The starting design is an 87-residue minibinder aimed at [ribosomal protein bS18]-alanine N-acetyltransferase.

Target: MRWWDLEPVLELEHELFPEDAWSPGMFWSELAHSRGPGATRRYVVAEAGGRVVGYAGLAAAGGLGDVQTIAVERGQWGTGLGARLLTDLLQHATAFECEEVLLEVRVDNTRAQKLYERFGFEPIGFRRGYYQPGNTDALVMRLTVQGTETTDG

Starting binder: QPIVLDVNSKYQIAIGAFYDEPDKPNKLVLFLSSKINKDEEEAVIIIDKSSITLEELEEKIKNSNELFSQVLSKKIIEEIVEVAKNF

Folding the sequences together gives this model.
């Protein structure tokens, strides 16, 4: 993800998350920490025909990875793009020397939960009322990163 | 929207605002990006809005990334400072 991707990324963010979309400043902060030897972020875009159709971001510090966002344009749902984006983030979690990766997902988002389970994420708890204003709980899921097995694929 | 400054035939600078605290952007990020090679990794400088001066930016450029030092003229650095004051 480059600064010139932010306009189309923000358009998708507002389309997919109309009530809890990230601000421009939040994306700028992530990009600001994604360059150089001290980088703690990995943000990527997926393109089709020169157009941004998905994006994802990982934060990594102290052996802990956090999948901060995975977003796929509705027209690309069911194509495996979400799995490809997650694969890229987990490869970088290994490069960041993460021992574990966490994420939060809506308890009502069964499709995303099944994807994460296929990657070896397991439920470890939930956060009540995490998603507002709809007052939806978040499921907290964890993956334990095992050596080179996720990167040797 | 970012503010984009043309540096030379090869490089441009994008200036974006972000914050350590919600609702109050207190940081600026400068991305030095190639206009001719999209695969080139960007150079980055993070600046505190409360302490942006010509001298402080020149020192930060000198200490952060050799590419910034090689491509930024004093005139462009002055322009960056003026833009930063208006964020």

The binder lays a sheet across a helical patch of the target. Its Phe18, Val29, Phe31 and Ile46 cover the stretch around target Trp28 and Ala32, while its Ser33 hydrogen-bonds to target Trp3. Nearby, binder Glu42 reaches from a loop to form salt bridges with target Arg2 and Arg35.

All structures here are computed, and every verdict on binding comes from a prediction about the interface, not a measurement. Each step applies its swaps to the baseline, the best binder so far.

## Step 1: Terminus and sheet

What do Gln1Leu and Ser33Ala do?

Prediction: Binding is much weaker. Gln1 only grazed the target, but Ser33 hydrogen-bonded to target Trp3, which alanine's side chain cannot do. Binder Glu42 loses its bond to that tryptophan too, so the loss of polar partners is a likely cause.

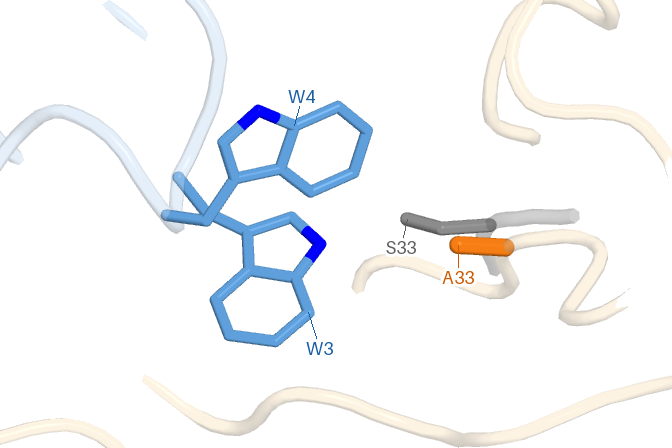
Ser33Ala beside target Trp3 and Trp4, with the old side chain gray, the new one orange and target residues blue. Dashes in these pictures mark polar contacts in a single prediction; the discussion ignores those that don't recur across predictions.

## Step 2: The acidic loop

How do Asp39Glu, Glu41Ser and Glu42Arg fare?

Prediction: The design ranks far worse, with no reliable docking. Positions 39 and 41 made only glancing contact, whereas Glu42 paired with target Arg2 and Arg35. A positive charge there would plausibly repel them.

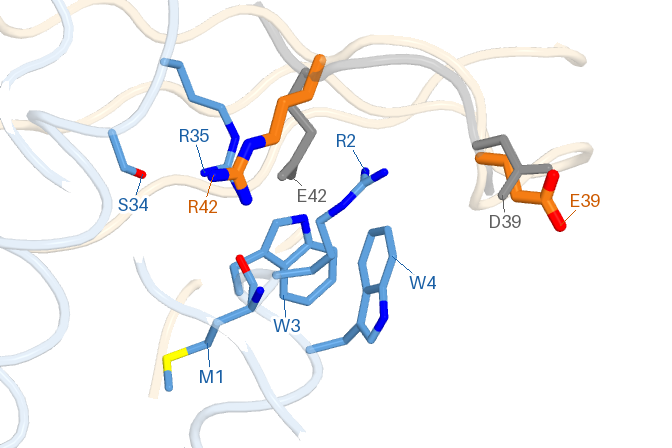
Glu42Arg and Asp39Glu laid onto the earlier pose, near target Arg2, Trp3 and Arg35.

## Step 3: Three hydrophobic side chains

What happens with Pro2Val, Val29Tyr and Ser33Val?

Prediction: Affinity decreases. Val2 keeps proline's contacts, but Val33 trades the hydrogen bond to target Trp3 for packing against Trp4. Tyr29 extends to target Ser29, while binder Phe18 loses target Ser29, Ala32 and His33, perhaps crowded out by the new ring.

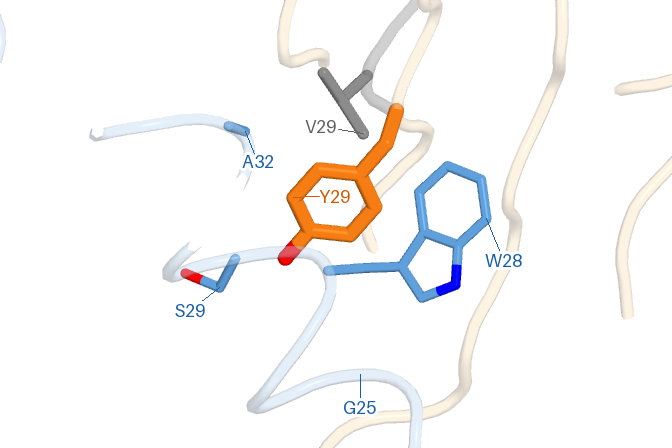
Val29Tyr with target Gly25, Trp28, Ser29 and Ala32.

## Step 4: Close relatives

Do Phe31Tyr, Asp39Asn and Ile46Leu change the ranking?

Prediction: It ranks far worse. Tyr31 gains a hydrogen bond to target Arg35 but leaves Leu31. Leu46 only brushes target Ala32, where isoleucine packed against Ala32 and His33, and binder Phe18 also loses much of its packing. Position 39 had little contact to give up. The new bond apparently cannot offset a looser fit.

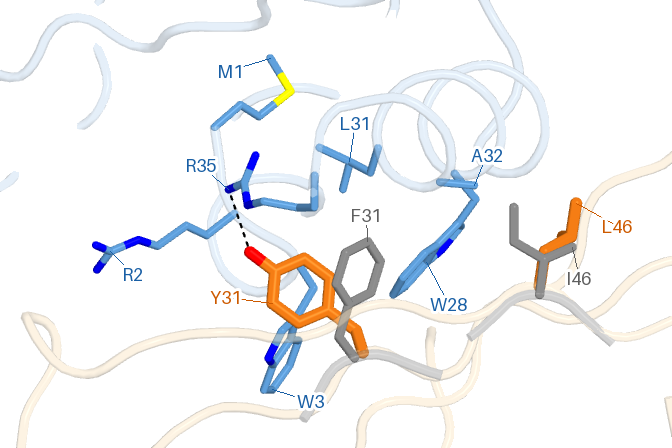
Phe31Tyr and Ile46Leu near target Trp3, Trp28, Leu31, Ala32 and Arg35.

## Step 5: Larger residues on the sheet

What about Gly16Lys, Phe31Trp and Ile46Phe?

Prediction: Binding weakens sharply, and no dependable pose emerges. Gly16 lay just beside target Trp28, and Phe31 and Ile46 already rested against the target. Enlarging all three may prevent the surfaces from meeting.

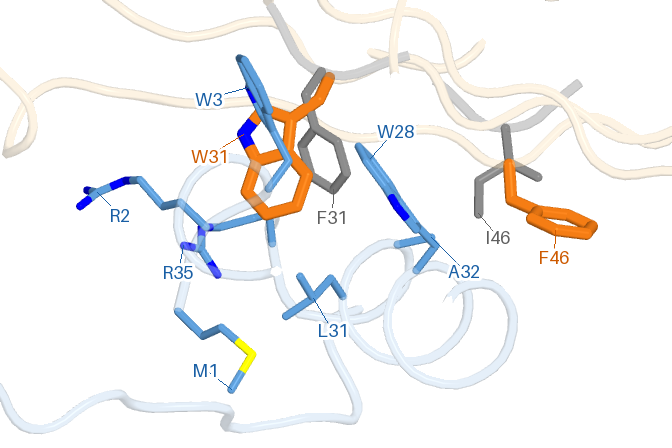
Phe31Trp and Ile46Phe with target Trp3, Trp28, Leu31 and Ala32.

## Step 6: The second strand

Where do Ala17Ser and Phe18Gln lead?

Prediction: Affinity decreases steeply. Ser17 skims target Gly25 and Trp28 just as alanine did. Phe18 spanned target Gly25, Trp28, Ser29, Ala32 and His33, but glutamine keeps only Ser29. A flexible polar chain seems a poor substitute for a broad ring.

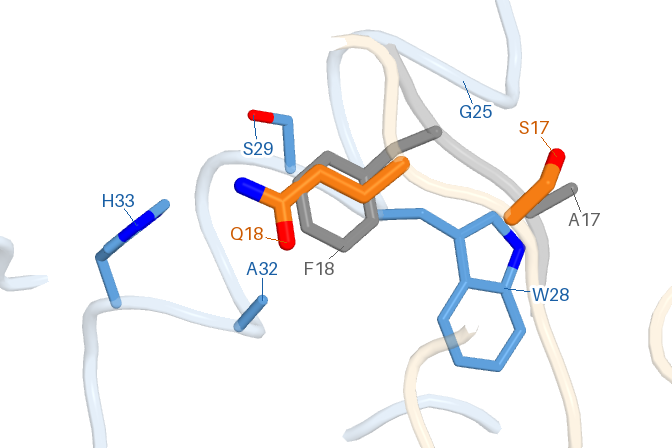
Phe18Gln and Ala17Ser facing target Gly25, Trp28, Ser29, Ala32 and His33.

## Step 7: Strand, loop and helix

How does the binder respond to Ala17Ser, Glu42Asp and Val83Ala?

Prediction: Binding is stronger, and this becomes the baseline. Asp42 keeps the salt bridge to target Arg2 but gives up Arg35 and the hydrogen bond to Trp3. Ser17 still barely meets the target, and position 83 stays clear of it, so the contacts do not explain the gain. Ala17Ser is tolerated here, which points to Phe18Gln as the trouble in step 6.

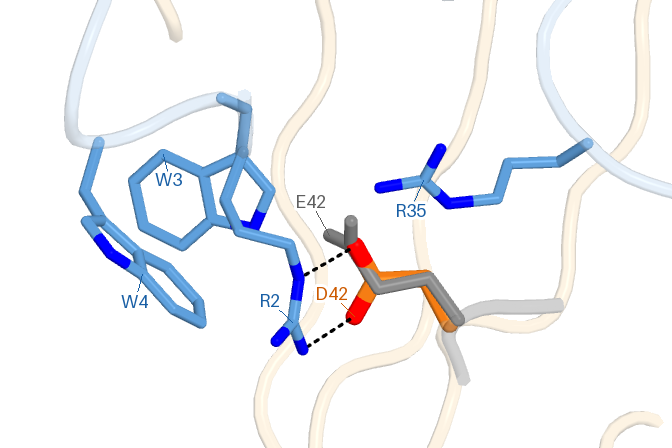
Glu42Asp near target Arg2, Trp3, Trp4 and Arg35.

## Step 8: Branched side chains

What is the effect of Val29Ile and Ile46Leu?

Prediction: The variant ranks far worse. Ile29 keeps valine's contacts with target Trp28 and Ala32, but Leu46 only grazes target Ala32 and His33. Binder Phe18 slips off target Trp28 and Ala32, although Asp42 gains a salt bridge to target Arg35. As in step 4, shape seems to matter even among similar hydrophobic residues.

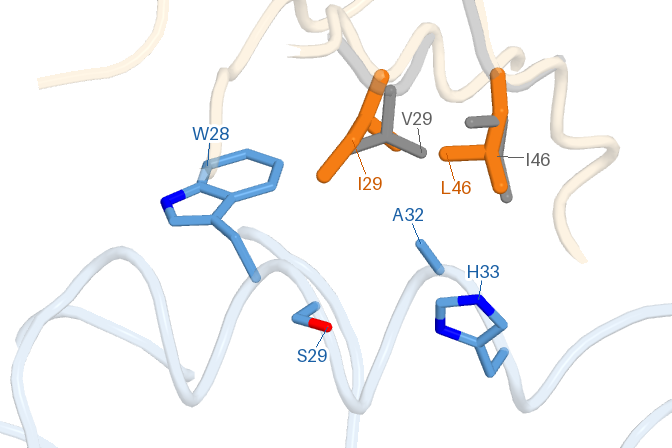
Val29Ile and Ile46Leu against target Trp28, Ser29, Ala32 and His33.

## Step 9: Longer chains by the tryptophans

How do Ala14Met, Val29Leu and Ser33Leu perform?

Prediction: Affinity decreases greatly, leaving no trustworthy pose. Ala14 and Ser33 met target Trp3, and Val29 met target Trp28 and Ala32. Longer chains may not fit these spaces, and leucine cannot supply serine's hydrogen bond.

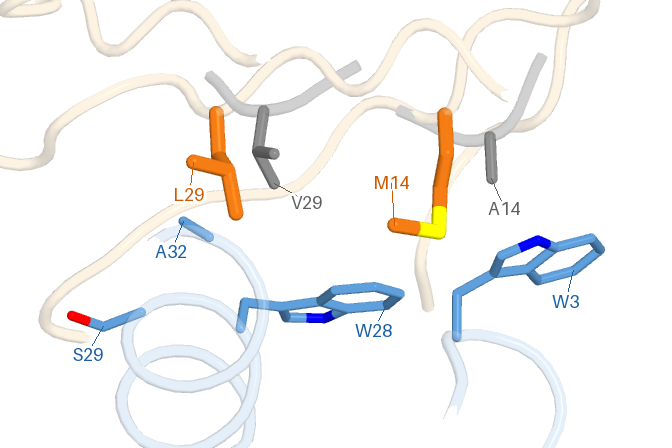
Val29Leu and Ala14Met with target Trp3, Trp28, Ser29 and Ala32.

## Step 10: Exchanging rings

What follows from Gln1Tyr, Phe18Ile and Phe31Arg?

Prediction: Binding is far weaker, and the binder's placement becomes uncertain. Gln1 was peripheral, but both phenylalanines lay against target Trp28. Removing them and putting a charge on the hydrophobic face probably undoes the central packing.

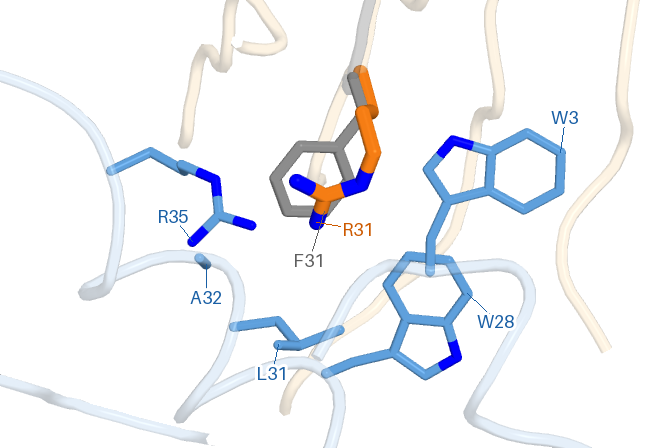
Phe31Arg laid onto the earlier pose, among target Trp3, Trp28, Leu31, Ala32 and Arg35.

## Step 11: A proline out, a proline in

What do Pro2Tyr and Glu66Pro bring?

Prediction: Affinity increases, making this the new baseline. In the previous baseline, Pro2 packed only against target Trp28, whereas Tyr2 reaches Trp3 as well. An aromatic ring suits those flat side chains and may explain the gain. Position 66 makes no lasting target contact, though an indirect effect is possible.

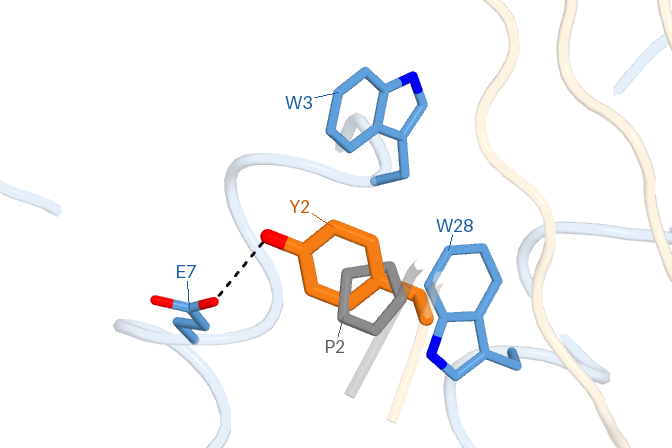
Pro2Tyr beside target Trp3, Glu7 and Trp28.

## Step 12: Bulk and charge

How does the pairing of Ala14Leu and Phe31Arg rank?

Prediction: Far worse, with no convincing docked structure. Ala14 sat against target Trp3, and Phe31 touched target Trp3, Trp28, Leu31 and Arg35. Leucine may crowd the site, while arginine brings like charge toward target Arg35.

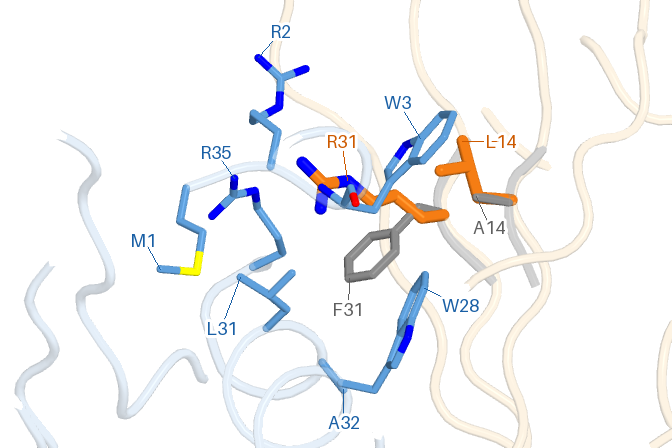
Phe31Arg and Ala14Leu laid onto the earlier pose, near target Trp3, Trp28, Leu31 and Arg35.

## Step 13: Across the face

What comes of Tyr2Ile, Phe18Gln and Ser33Met?

Prediction: Binding is much weaker, and the pose is unresolved. The swaps remove both rings that these positions placed against target Trp28, along with the hydroxyl that bonded to target Trp3. Any of these losses could contribute.

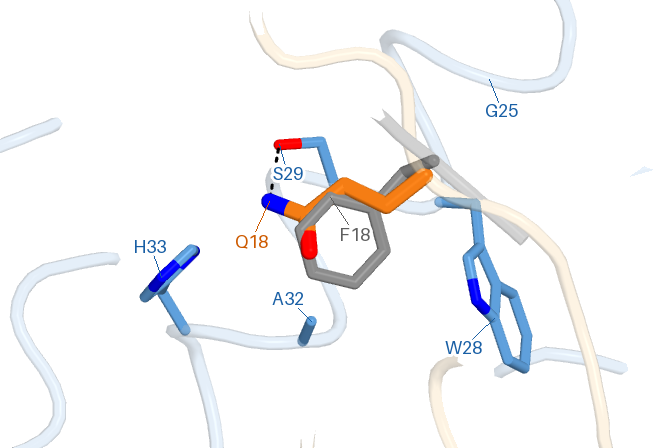
Phe18Gln with target Gly25, Trp28, Ser29, Ala32 and His33.

## Step 14: Moving charges

Which way do Tyr2Arg, Glu40Asp and Asp42Pro move the design?

Prediction: Affinity decreases markedly. Arg2 on the binder still packs against target Trp3 and Trp28, and Asp40 preserves the backbone hydrogen bond to target Arg2. Pro42 touches target Arg35 but cannot keep the salt bridge to target Arg2. Losing an acid and adding a base probably suits this positive patch poorly.

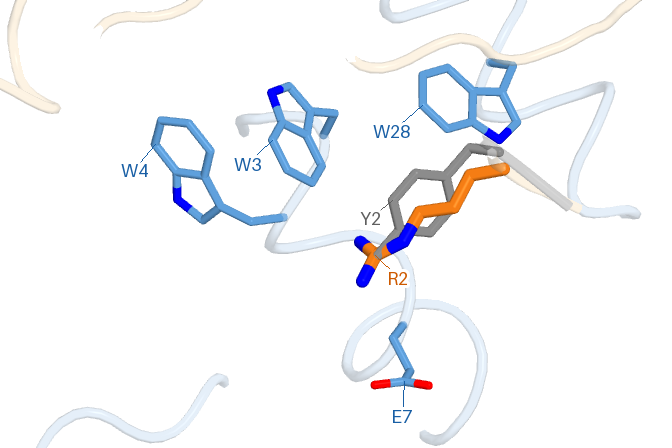
Tyr2Arg near target Trp3, Trp4, Glu7 and Trp28.

## Step 15: More flexibility

What do Ser33Gly and Ile46Met change?

Prediction: The design ranks far worse. Met46 retains packing against target Ala32 and His33, while Gly33 loses the hydrogen bond and all steady contact with target Trp3. That echoes step 1, though methionine's flexibility could also carry a cost.

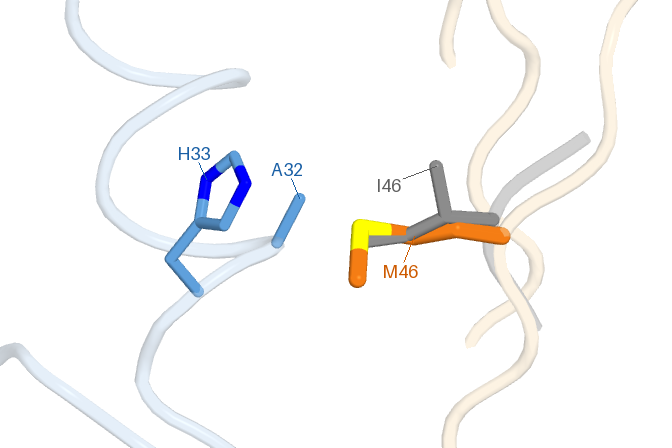
Ile46Met against target Ala32 and His33.

## Step 16: Shifting polarity

How do Ala14Ser and Glu41Val turn out?

Prediction: Binding is considerably weaker. Ser14 still packs against target Trp3, position 41 shifts its light touch from target Arg2 to Arg35, and binder Lys38 loses target Trp4. These modest changes do not clearly explain so large a drop.

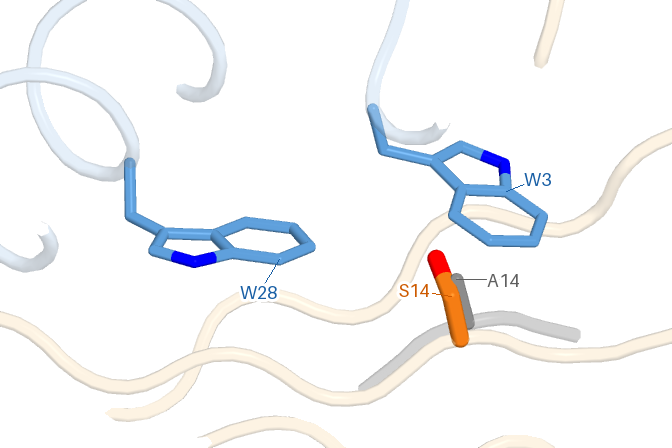
Ala14Ser beside target Trp3 and Trp28.

## Step 17: Around target Trp3

What happens with Val4Thr, Gln12Tyr and Asp42Glu?

Prediction: It ranks worse. Thr4 and Tyr12 keep their predecessors' packing against target Trp3, and Glu42 adds a salt bridge to target Arg35 while keeping Arg2. The contacts leave the decline unexplained, but an extra salt bridge is evidently no guarantee of a better rank.

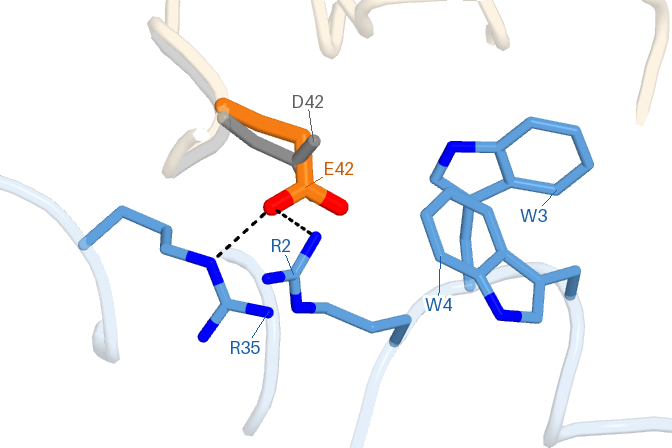
Asp42Glu near target Arg2, Trp3, Trp4 and Arg35.

## The best design

The step 11 design is best overall, carrying Pro2Tyr, Ala17Ser, Glu42Asp, Glu66Pro and Val83Ala. It ranks far better than the start, and its interface is predicted with confidence.

Final binder: QYIVLDVNSKYQIAIGSFYDEPDKPNKLVLFLSSKINKDEEDAVIIIDKSSITLEELEEKIKNSNPLFSQVLSKKIIEEIVEAAKNF

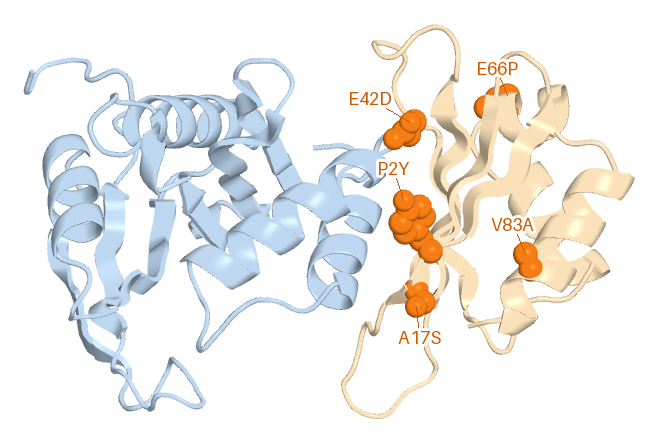
The final complex, with the target pale blue, the binder pale orange and side chains changed from the start as orange spheres.

## What this target wants

No swap was tested alone, so preferences at individual positions are inferences. The predictions favor a closely fitted hydrophobic face over target Trp3, Trp28 and Ala32. On the binder, that means aromatic rings at Tyr2, Phe18 and Phe31, compact side chains at Ala14 and Val29, and the branched shape of Ile46.

They also favor the small hydroxyl-bearing Ser33 as a partner for target Trp3, and an acidic loop facing target Arg2, with Asp42 forming a salt bridge and Lys38 and Glu40 making backbone hydrogen bonds.

The predictions argue against extra bulk on the sheet, positive charge at binder positions 31 or 42, and new contacts that come at the expense of Phe18's packing.